Designing a small helical binder for a YolD-like protein

The target is a YolD-like protein from Virgibacillus: MSKDRGTIKWASLMLPEHVKLLQDMWRDDYRMSRPVLDSQETEMLNAQILEAFEYKSAISVSIYSDGTVINRLGIITKLDSQTNNVILQLTDSTQITIAFDDILSITIR

The starting design is a 66-residue minibinder: QNEEEEEDEMILQYLIWTIARSIARFIEDEGKLSEEERRRDLFDIALSIRRLIRFLERRAAREAQQ

Computed backbone of the complex, before any changes:
């Protein structure tokens, strides 16, 4: 897409060529920001979350947060499937809530 | 005891949620899946269902021992 037509460029987010440009930009951001898990990775993660909860294992959780990946150490104390969250109790006894979709991987220690 | 029952309920709801999500994902990907990807996704759904069945069997076995 070359230059937008001057009369509509600020209001043109819904034009097909601008939608495609935005979609292409969003795809580039995804390659650089949020990993997408395939079905096998998702099933494995779901099984690991359950195992960690059942055995109260100390885990390291990789979490997608605000365009970055952060790690937290703790124990899963609750699975809240109505709100789609886990509750992770950290080593200092504080608790954090993590959406299921923000969990990228866990390592059971 | 009551804590065990509460944890069993959380596990049950989680297992049901994982099955529902795997099915929803399979439906959303309709038309985008190769034959190999379809087989893999169906196998993953079957694994999640098997996990639920095994949980129910463990729960039933504990009840029989009480």
């Amino acid at each position: 897409m070359s230059k937008d037509r001057g009369t509509i460029k600020w209001a043109s987010l819904m034009l097909p060529e601008h939608v495609k440009l935005l979609q292409d930009m969003w795809r580039d951001d995804y390659r650089m920001s949020r990993p997408v898990l395939d079905s096998q990775e998702t099933e494995m993660l779901n099984a690991q979350i359950l195992e960690a909860f059942e055995y109260k294992s100390a885990i390291s959780v990789s979490i997608y947060s605000d365009g970055t990946v952060i790690n937290r150490l703790g124990i899963i104390t609750k699975l809240d499937s109505q709100t789609n969250n886990v509750i992770l109790q950290l080593t200092d006894s504080t608790q954090i809530t993590i959406a299921f979709d923000d969990i990228l991987s866990i390592t059971i220690r | 005891q009551n804590e065990e029952e509460e944890e069993d309920e959380m596990i049950l709801q989680y297992l049901i949620w994982t099955i529902a999500r795997s099915i929803a994902r399979f439906i959303e990907d309709e038309g985008k899946l190769s034959e190999e990807e379809r087989r893999r996704d169906l196998f993953d759904i079957a694994l999640s269902i098997r996990r639920l069945i095994r949980f129910l069997e463990r729960r039933a076995a504990r009840e029989a021992q009480q």

The site centres on a target helix carrying Ile49, Leu50 and Phe53, which form a hydrophobic patch with Leu79 and Phe100. Around it lie the target's acidic Glu43, Glu54 and Asp101, its basic Lys56 and Lys78, and a polar stretch near Ser39. The binder's first helix covers the patch, while its second runs from target Ser39 toward Glu54.

All structures and binding changes here come from computation, and none has been measured. Each variant is compared with the reference, the best design so far.

After the Arg21Ser substitution, does predicted binding go down? Result: Yes, steeply, and the starting design remains the reference. Binder Arg21, on the first helix, forms a salt bridge with target Asp101. Serine is short and neutral, so it probably cannot fill that role, though the variant has no reliable bound structure to inspect.

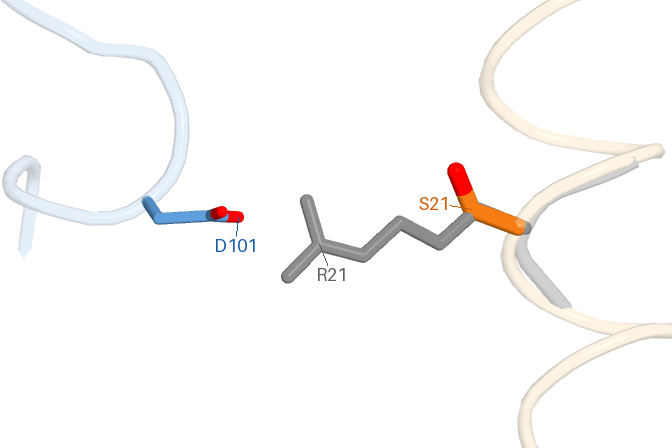
Arg21Ser near target Asp101, with the old side chain in gray, the new one in orange and target residues in blue. Each close-up shows one of several predicted models, with close polar atoms joined by dashes; the text counts only contacts that most of the models share.

Could Tyr14Phe with Trp17Gln give the binder a tighter hold? Result: Yes, the modelled hold is tighter, and both are carried forward. On the first helix, Phe14 gives up tyrosine's hydrogen bond to the target's Asn46 backbone but rests against that residue and still meets Ile49, Leu50, Leu79 and Phe100, a setting suited to a nonpolar ring. Gln17 loses tryptophan's contacts with target Asn84 and Phe100, while binder Arg21 gains a hydrogen bond to Asn84. Either substitution, or both, could be responsible.

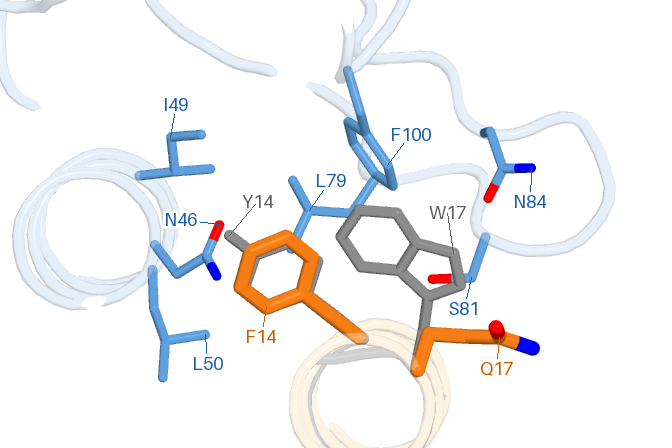
Tyr14Phe and Trp17Gln among target Asn46, Leu50, Leu79, Asn84 and Phe100.

Is the Met10Gln variant worth pursuing for binding? Result: Yes, it is predicted to bind better and becomes the reference. Like methionine, glutamine at this first-helix position lies against target Phe53 and Lys78. It also reaches Leu79 and hydrogen-bonds to its backbone, which is the likely source of the gain.

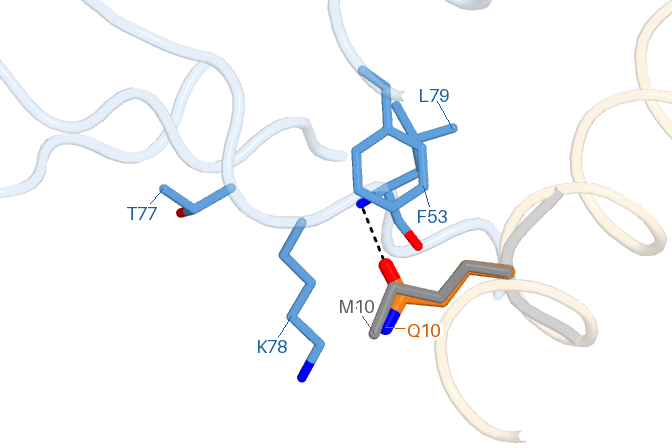
Met10Gln beside target Phe53, Lys78 and Leu79.

Does Glu7Ile weaken binding? Result: Yes, greatly, in the prediction. Near the start of the first helix, isoleucine keeps glutamate's contact with target Phe53 but cannot make its salt bridge to Lys56. Farther along, binder Arg25 loses its hydrogen bonds to the target backbone at Leu37 and Asp38, suggesting that the charge pair helps seat the whole helix.

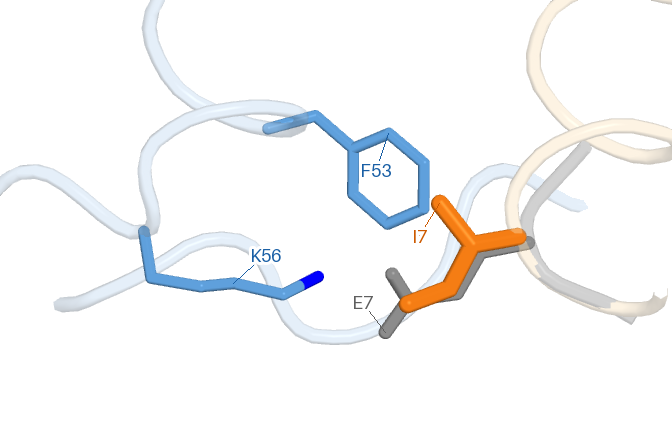
Glu7Ile with target Phe53 and Lys56.

How is binding affected by Gln10Met with Gln13Glu? Result: Negatively, as computed. Restoring methionine removes the hydrogen bond to target Leu79, while binder position 13 only grazes the target's Ser81 loop before and after. Since Met10Gln helps on its own, its reversal is the likelier cause.

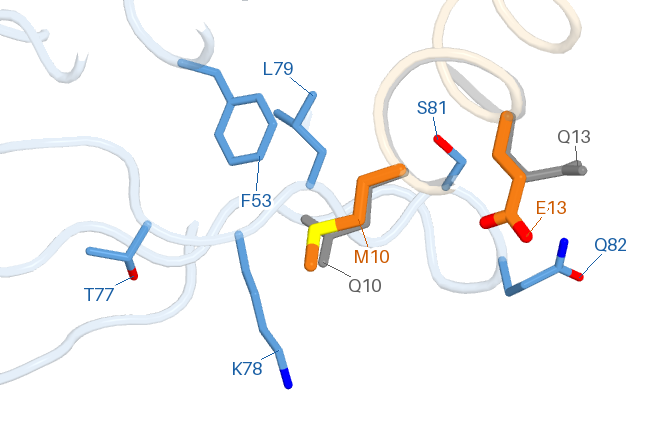
Gln10Met and Gln13Glu near target Phe53, Leu79, Ser81 and Gln82.

With Glu7Ile, Leu15Ala and Ser22Leu, does binding go down? Result: Yes, predicted binding falls sharply. The bridge to target Lys56 goes again, Ala15 hardly reaches the Leu50 that leucine leans on, and Leu22 adds only glancing contact around target Thr42. Binder Arg21 also parts from target Asp101, and binder Arg51 from Leu50. Glu7Ile is costly alone, so the other two are hard to judge.

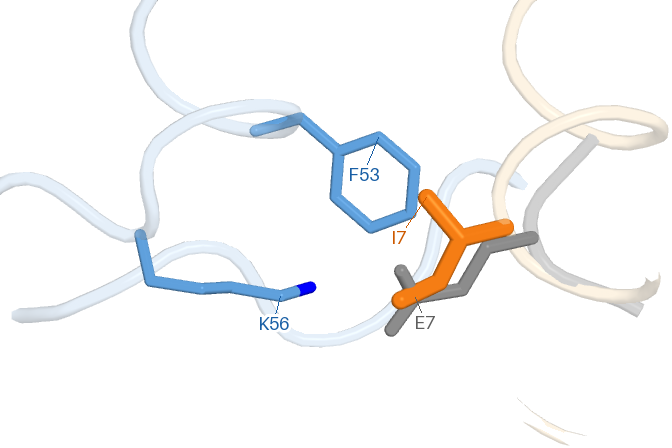
The Glu7Ile substitution of this variant beside target Phe53 and Lys56.

Could Gln13Glu, Arg25Pro and Arg51Leu tighten the hold? Result: No, a much looser hold is expected. Binder Arg25 hydrogen-bonds to target Leu37, Asp38 and Thr42; proline keeps none of this and may distort the first helix. On the second, Leu51 still touches target Glu43 but loses arginine's salt bridge to it. Position 13 stays peripheral, and binder Arg21 loses its bridge to Asp101. The blame cannot be divided among these substitutions.

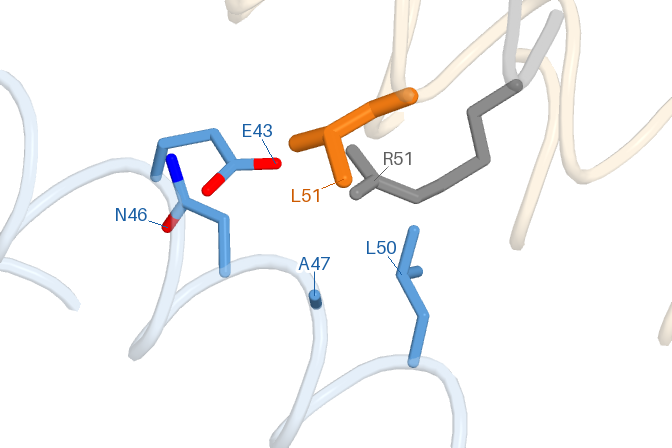
Arg51Leu with target Glu43, Asn46, Ala47 and Leu50.

Is Ser48Val worth pursuing? Result: No, its computed binding is far worse. Either residue at this second-helix position merely brushes target Glu43. Binder Arg51 slips off target Leu50 and binder Asp44 moves away from Glu43, but the contacts do not explain so large a loss.

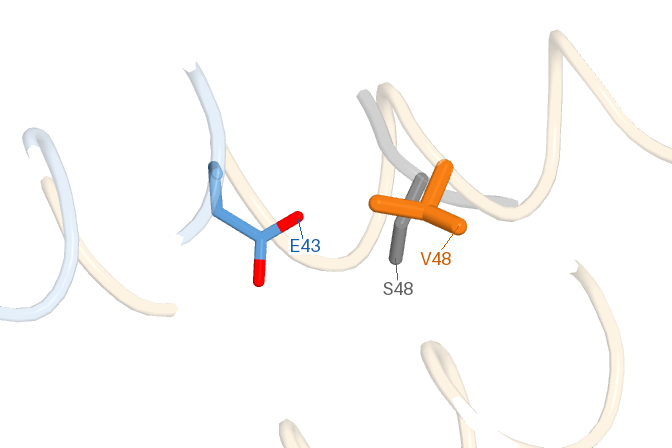
Ser48Val near target Glu43.

Do Ile11Ala and Arg21Leu weaken binding? Result: Yes, severely by prediction, and no dependable complex emerges. In the reference, binder Ile11 nestles against target Leu50, Phe53 and Glu54, and Arg21 bonds to target Asn84 and Asp101. Alanine would probably leave a gap, and a leucine side chain can make neither polar interaction.

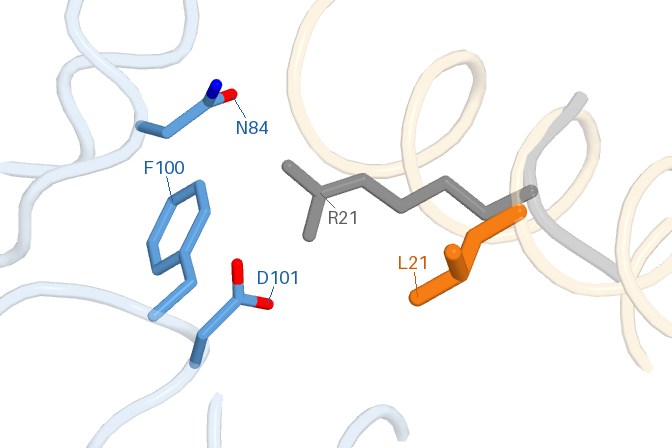
Arg21Leu, overlaid on the reference pose, near target Asn84, Phe100 and Asp101.

How does binding respond to Ile11Met, Arg21Gln and Leu47Ile? Result: Very negatively in the model, which cannot place the binder with confidence. Methionine puts a flexible chain against target Leu50 and Phe53, glutamine removes the charge facing Asp101, and isoleucine reshapes the side chain beside target Glu43. The lost charge is a plausible cause, but it is not isolated here.

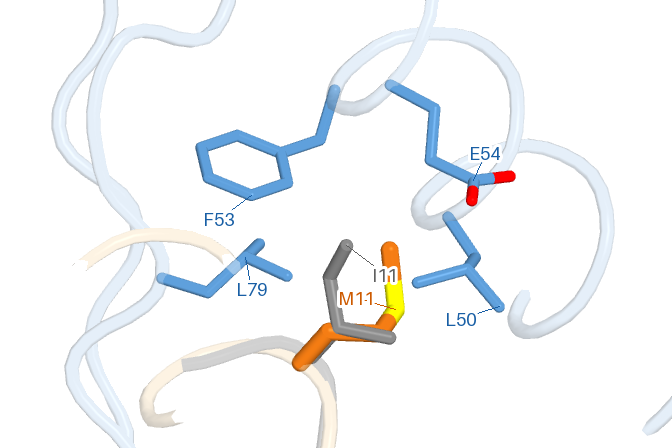
Ile11Met, overlaid on the reference pose, with target Leu50, Phe53, Glu54 and Leu79.

After Arg21Lys, does binding drop? Result: No, predicted binding stays about level, and the reference keeps arginine. Lysine retains the hydrogen bond to target Asn84 without the Asp101 salt bridge, and binder Gln17 settles against target Ser81. That particular bridge therefore seems dispensable when a long, positively charged side chain remains.

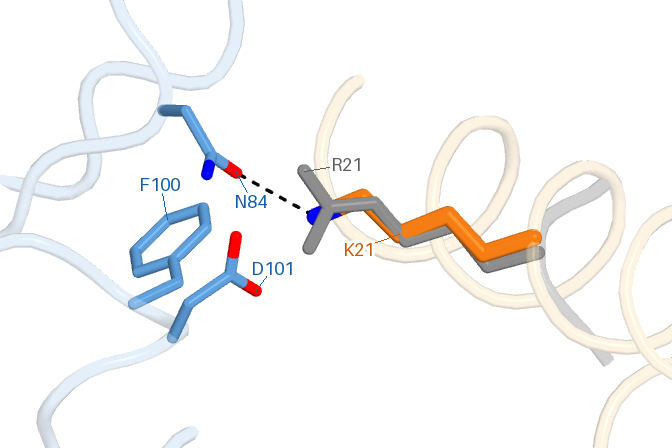
Arg21Lys with target Asn84, Phe100 and Asp101.

Could Gln10Glu with Asp44Glu give a tighter hold? Result: No, the modelled hold is looser. Glu10 keeps a hydrogen bond to the target's Leu79 backbone but no longer packs against that residue. On the second helix, Glu44 loses aspartate's hydrogen bonds to target Ser39 and Gln40 while still lying against them and the acidic Glu43. Either change could account for the decline.

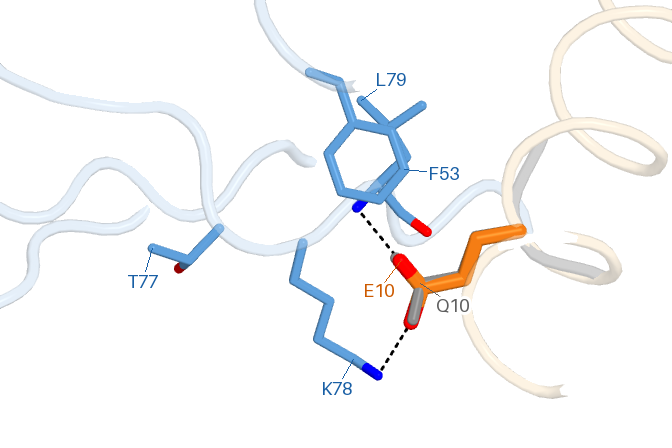
Gln10Glu beside target Phe53, Lys78 and Leu79.

Is the variant with Gln10Met and Leu15Lys worth pursuing? Result: No, it is expected to bind far worse, and its placement is uncertain. Methionine cannot supply glutamine's bond to target Leu79, and lysine brings a charge to where binder Leu15 meets the oily target Leu50. That mismatch may add to the cost of reverting position 10.

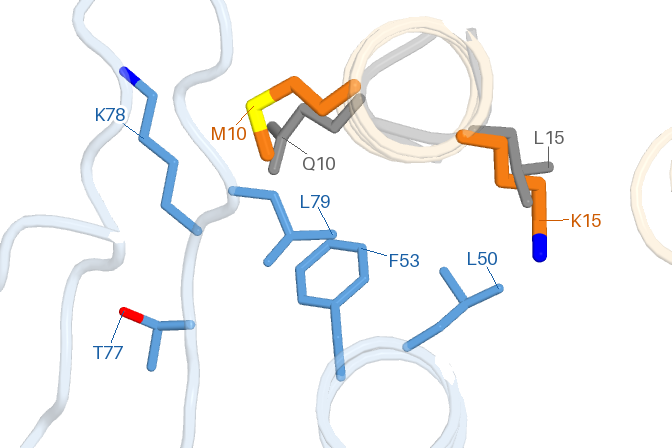
Gln10Met and Leu15Lys, overlaid on the reference pose, with target Leu50, Phe53 and Leu79.

Does Arg58Lys weaken binding? Result: No, computed binding looks unaffected, and the reference stands. Arginine, late in the second helix, pairs with target Glu54, whereas lysine finds no lasting partner. Salt bridges at an interface's rim often add little because water competes for both charges, which may apply here.

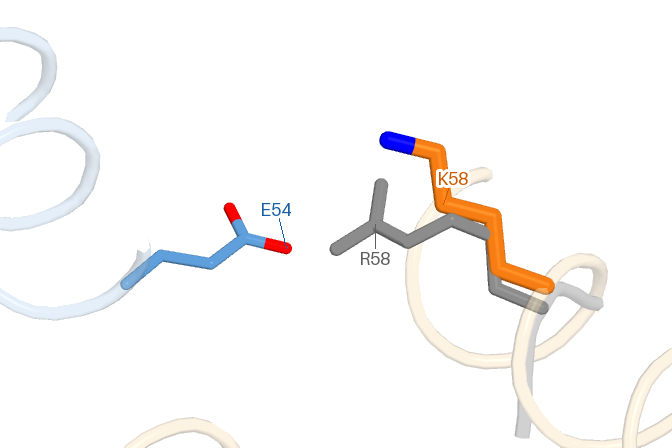
Arg58Lys near target Glu54.

How is binding affected by Gln13Glu, Phe43Glu and Asp44Ala? Result: Positively, by prediction, and all three enter the reference. Ala44 gives up aspartate's hydrogen bonds but fits against target Ser39, Gln40 and Glu43, with no negative charge to repel the last. The binder's new Glu13 and Glu43 only skim the target, and its Arg40 gains a backbone hydrogen bond to target Gln40. Relief of repulsion is a reasonable explanation, although Asp44Ala is not tested alone.

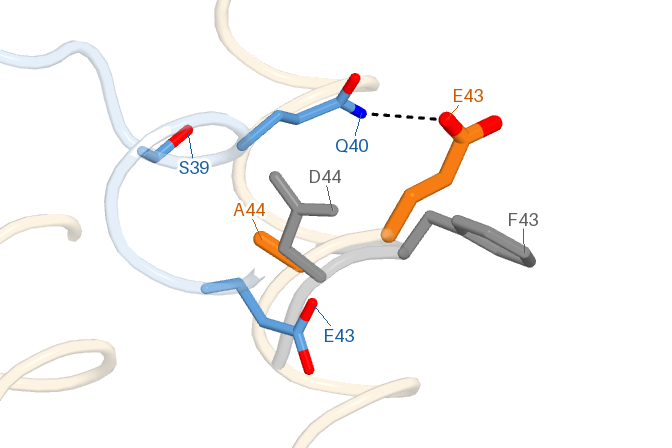
Asp44Ala and Phe43Glu facing target Ser39, Gln40 and Glu43.

After Gln10Asp, Arg21Trp and Arg58Tyr, does binding go down? Result: Yes, a long way in the prediction, leaving no trustworthy bound structure. Aspartate may be too short to reach the target's Leu79 backbone, tryptophan puts neutral bulk where arginine meets Asn84 and Asp101, and tyrosine cannot form the salt bridge to Glu54. Their separate effects are unknown.

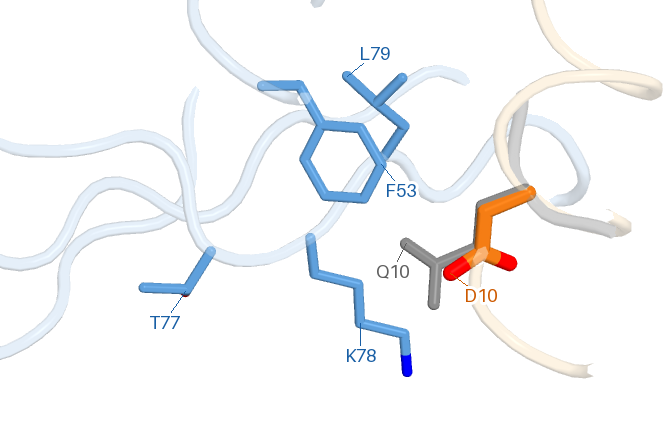
Gln10Asp, overlaid on the reference pose, near target Phe53, Lys78 and Leu79.

Could Leu47Lys tighten the binder's hold? Result: No, the predicted hold stays similar, so leucine remains. Lysine preserves this second-helix contact with target Glu43 and adds a hydrogen bond to Gln40. The cost of ordering a flexible side chain perhaps offsets the new bond.

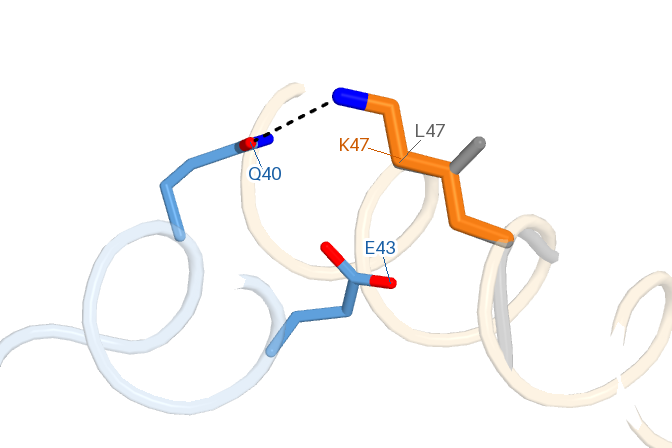
Leu47Lys with target Gln40 and Glu43.

Is Gln10Lys with Asp41Asn worth pursuing? Result: No, modelled binding is far worse, with no convincing arrangement of the complex. Lysine would replace the glutamine bonded to target Leu79 with a positive charge beside target Lys78. Asparagine neutralizes binder Asp41, which hydrogen-bonds to target Ser39 from the second helix. Both could contribute.

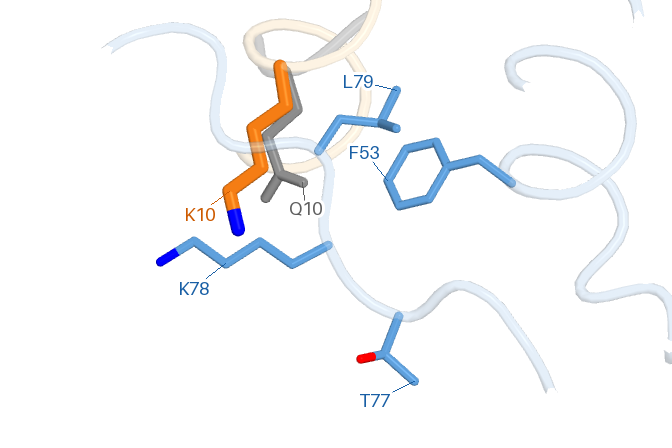
Gln10Lys, overlaid on the reference pose, beside target Phe53, Lys78 and Leu79.

Does Leu47Tyr weaken binding? Result: No, predicted binding is about the same, and the reference is unchanged. Tyrosine lies against target Glu43 as leucine does, so this position appears to accept quite different side chains.

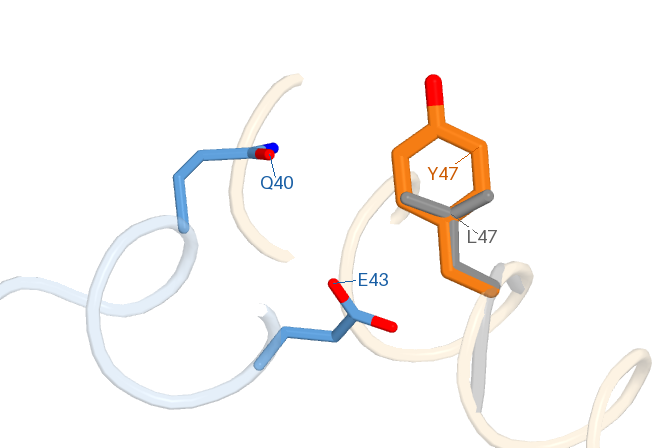
Leu47Tyr with target Gln40 and Glu43.

The best design overall carries Met10Gln, Gln13Glu, Tyr14Phe, Trp17Gln, Phe43Glu and Asp44Ala. It is predicted to bind far better than the start, with a confidently modelled interface.

Its sequence is: QNEEEEEDEQILEFLIQTIARSIARFIEDEGKLSEEERRRDLEAIALSIRRLIRFLERRAAREAQQ

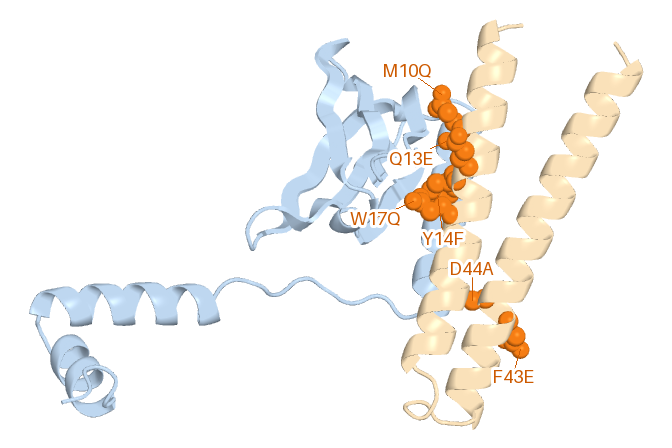
The whole final complex, with the target in pale blue, the binder in pale orange and side chains that differ from the start as orange spheres.

What does this target want from a binder? The predictions favor nonpolar side chains over its hydrophobic patch, here binder Ile11, Phe14 and Leu15, bordered by well-placed polar ones. The clearest evidence supports glutamate at binder position 7 facing target Lys56, glutamine at 10 reaching the Leu79 backbone, and arginine or lysine at 21 near Asn84 and Asp101. Combined substitutions suggest, less firmly, keeping the binder's Gln17, Arg25, Asp41 and Arg51, with a small neutral residue at 44 beside target Glu43.

Binder position 47 tolerates lysine or tyrosine, and 58 tolerates lysine. The predictions disfavor valine at 48 and loss of the charge at 7 or 21. They also go against variants that include a charge at 10, alanine at 11 or 15, lysine at 15, or proline at 25, though each of these appears only alongside other substitutions.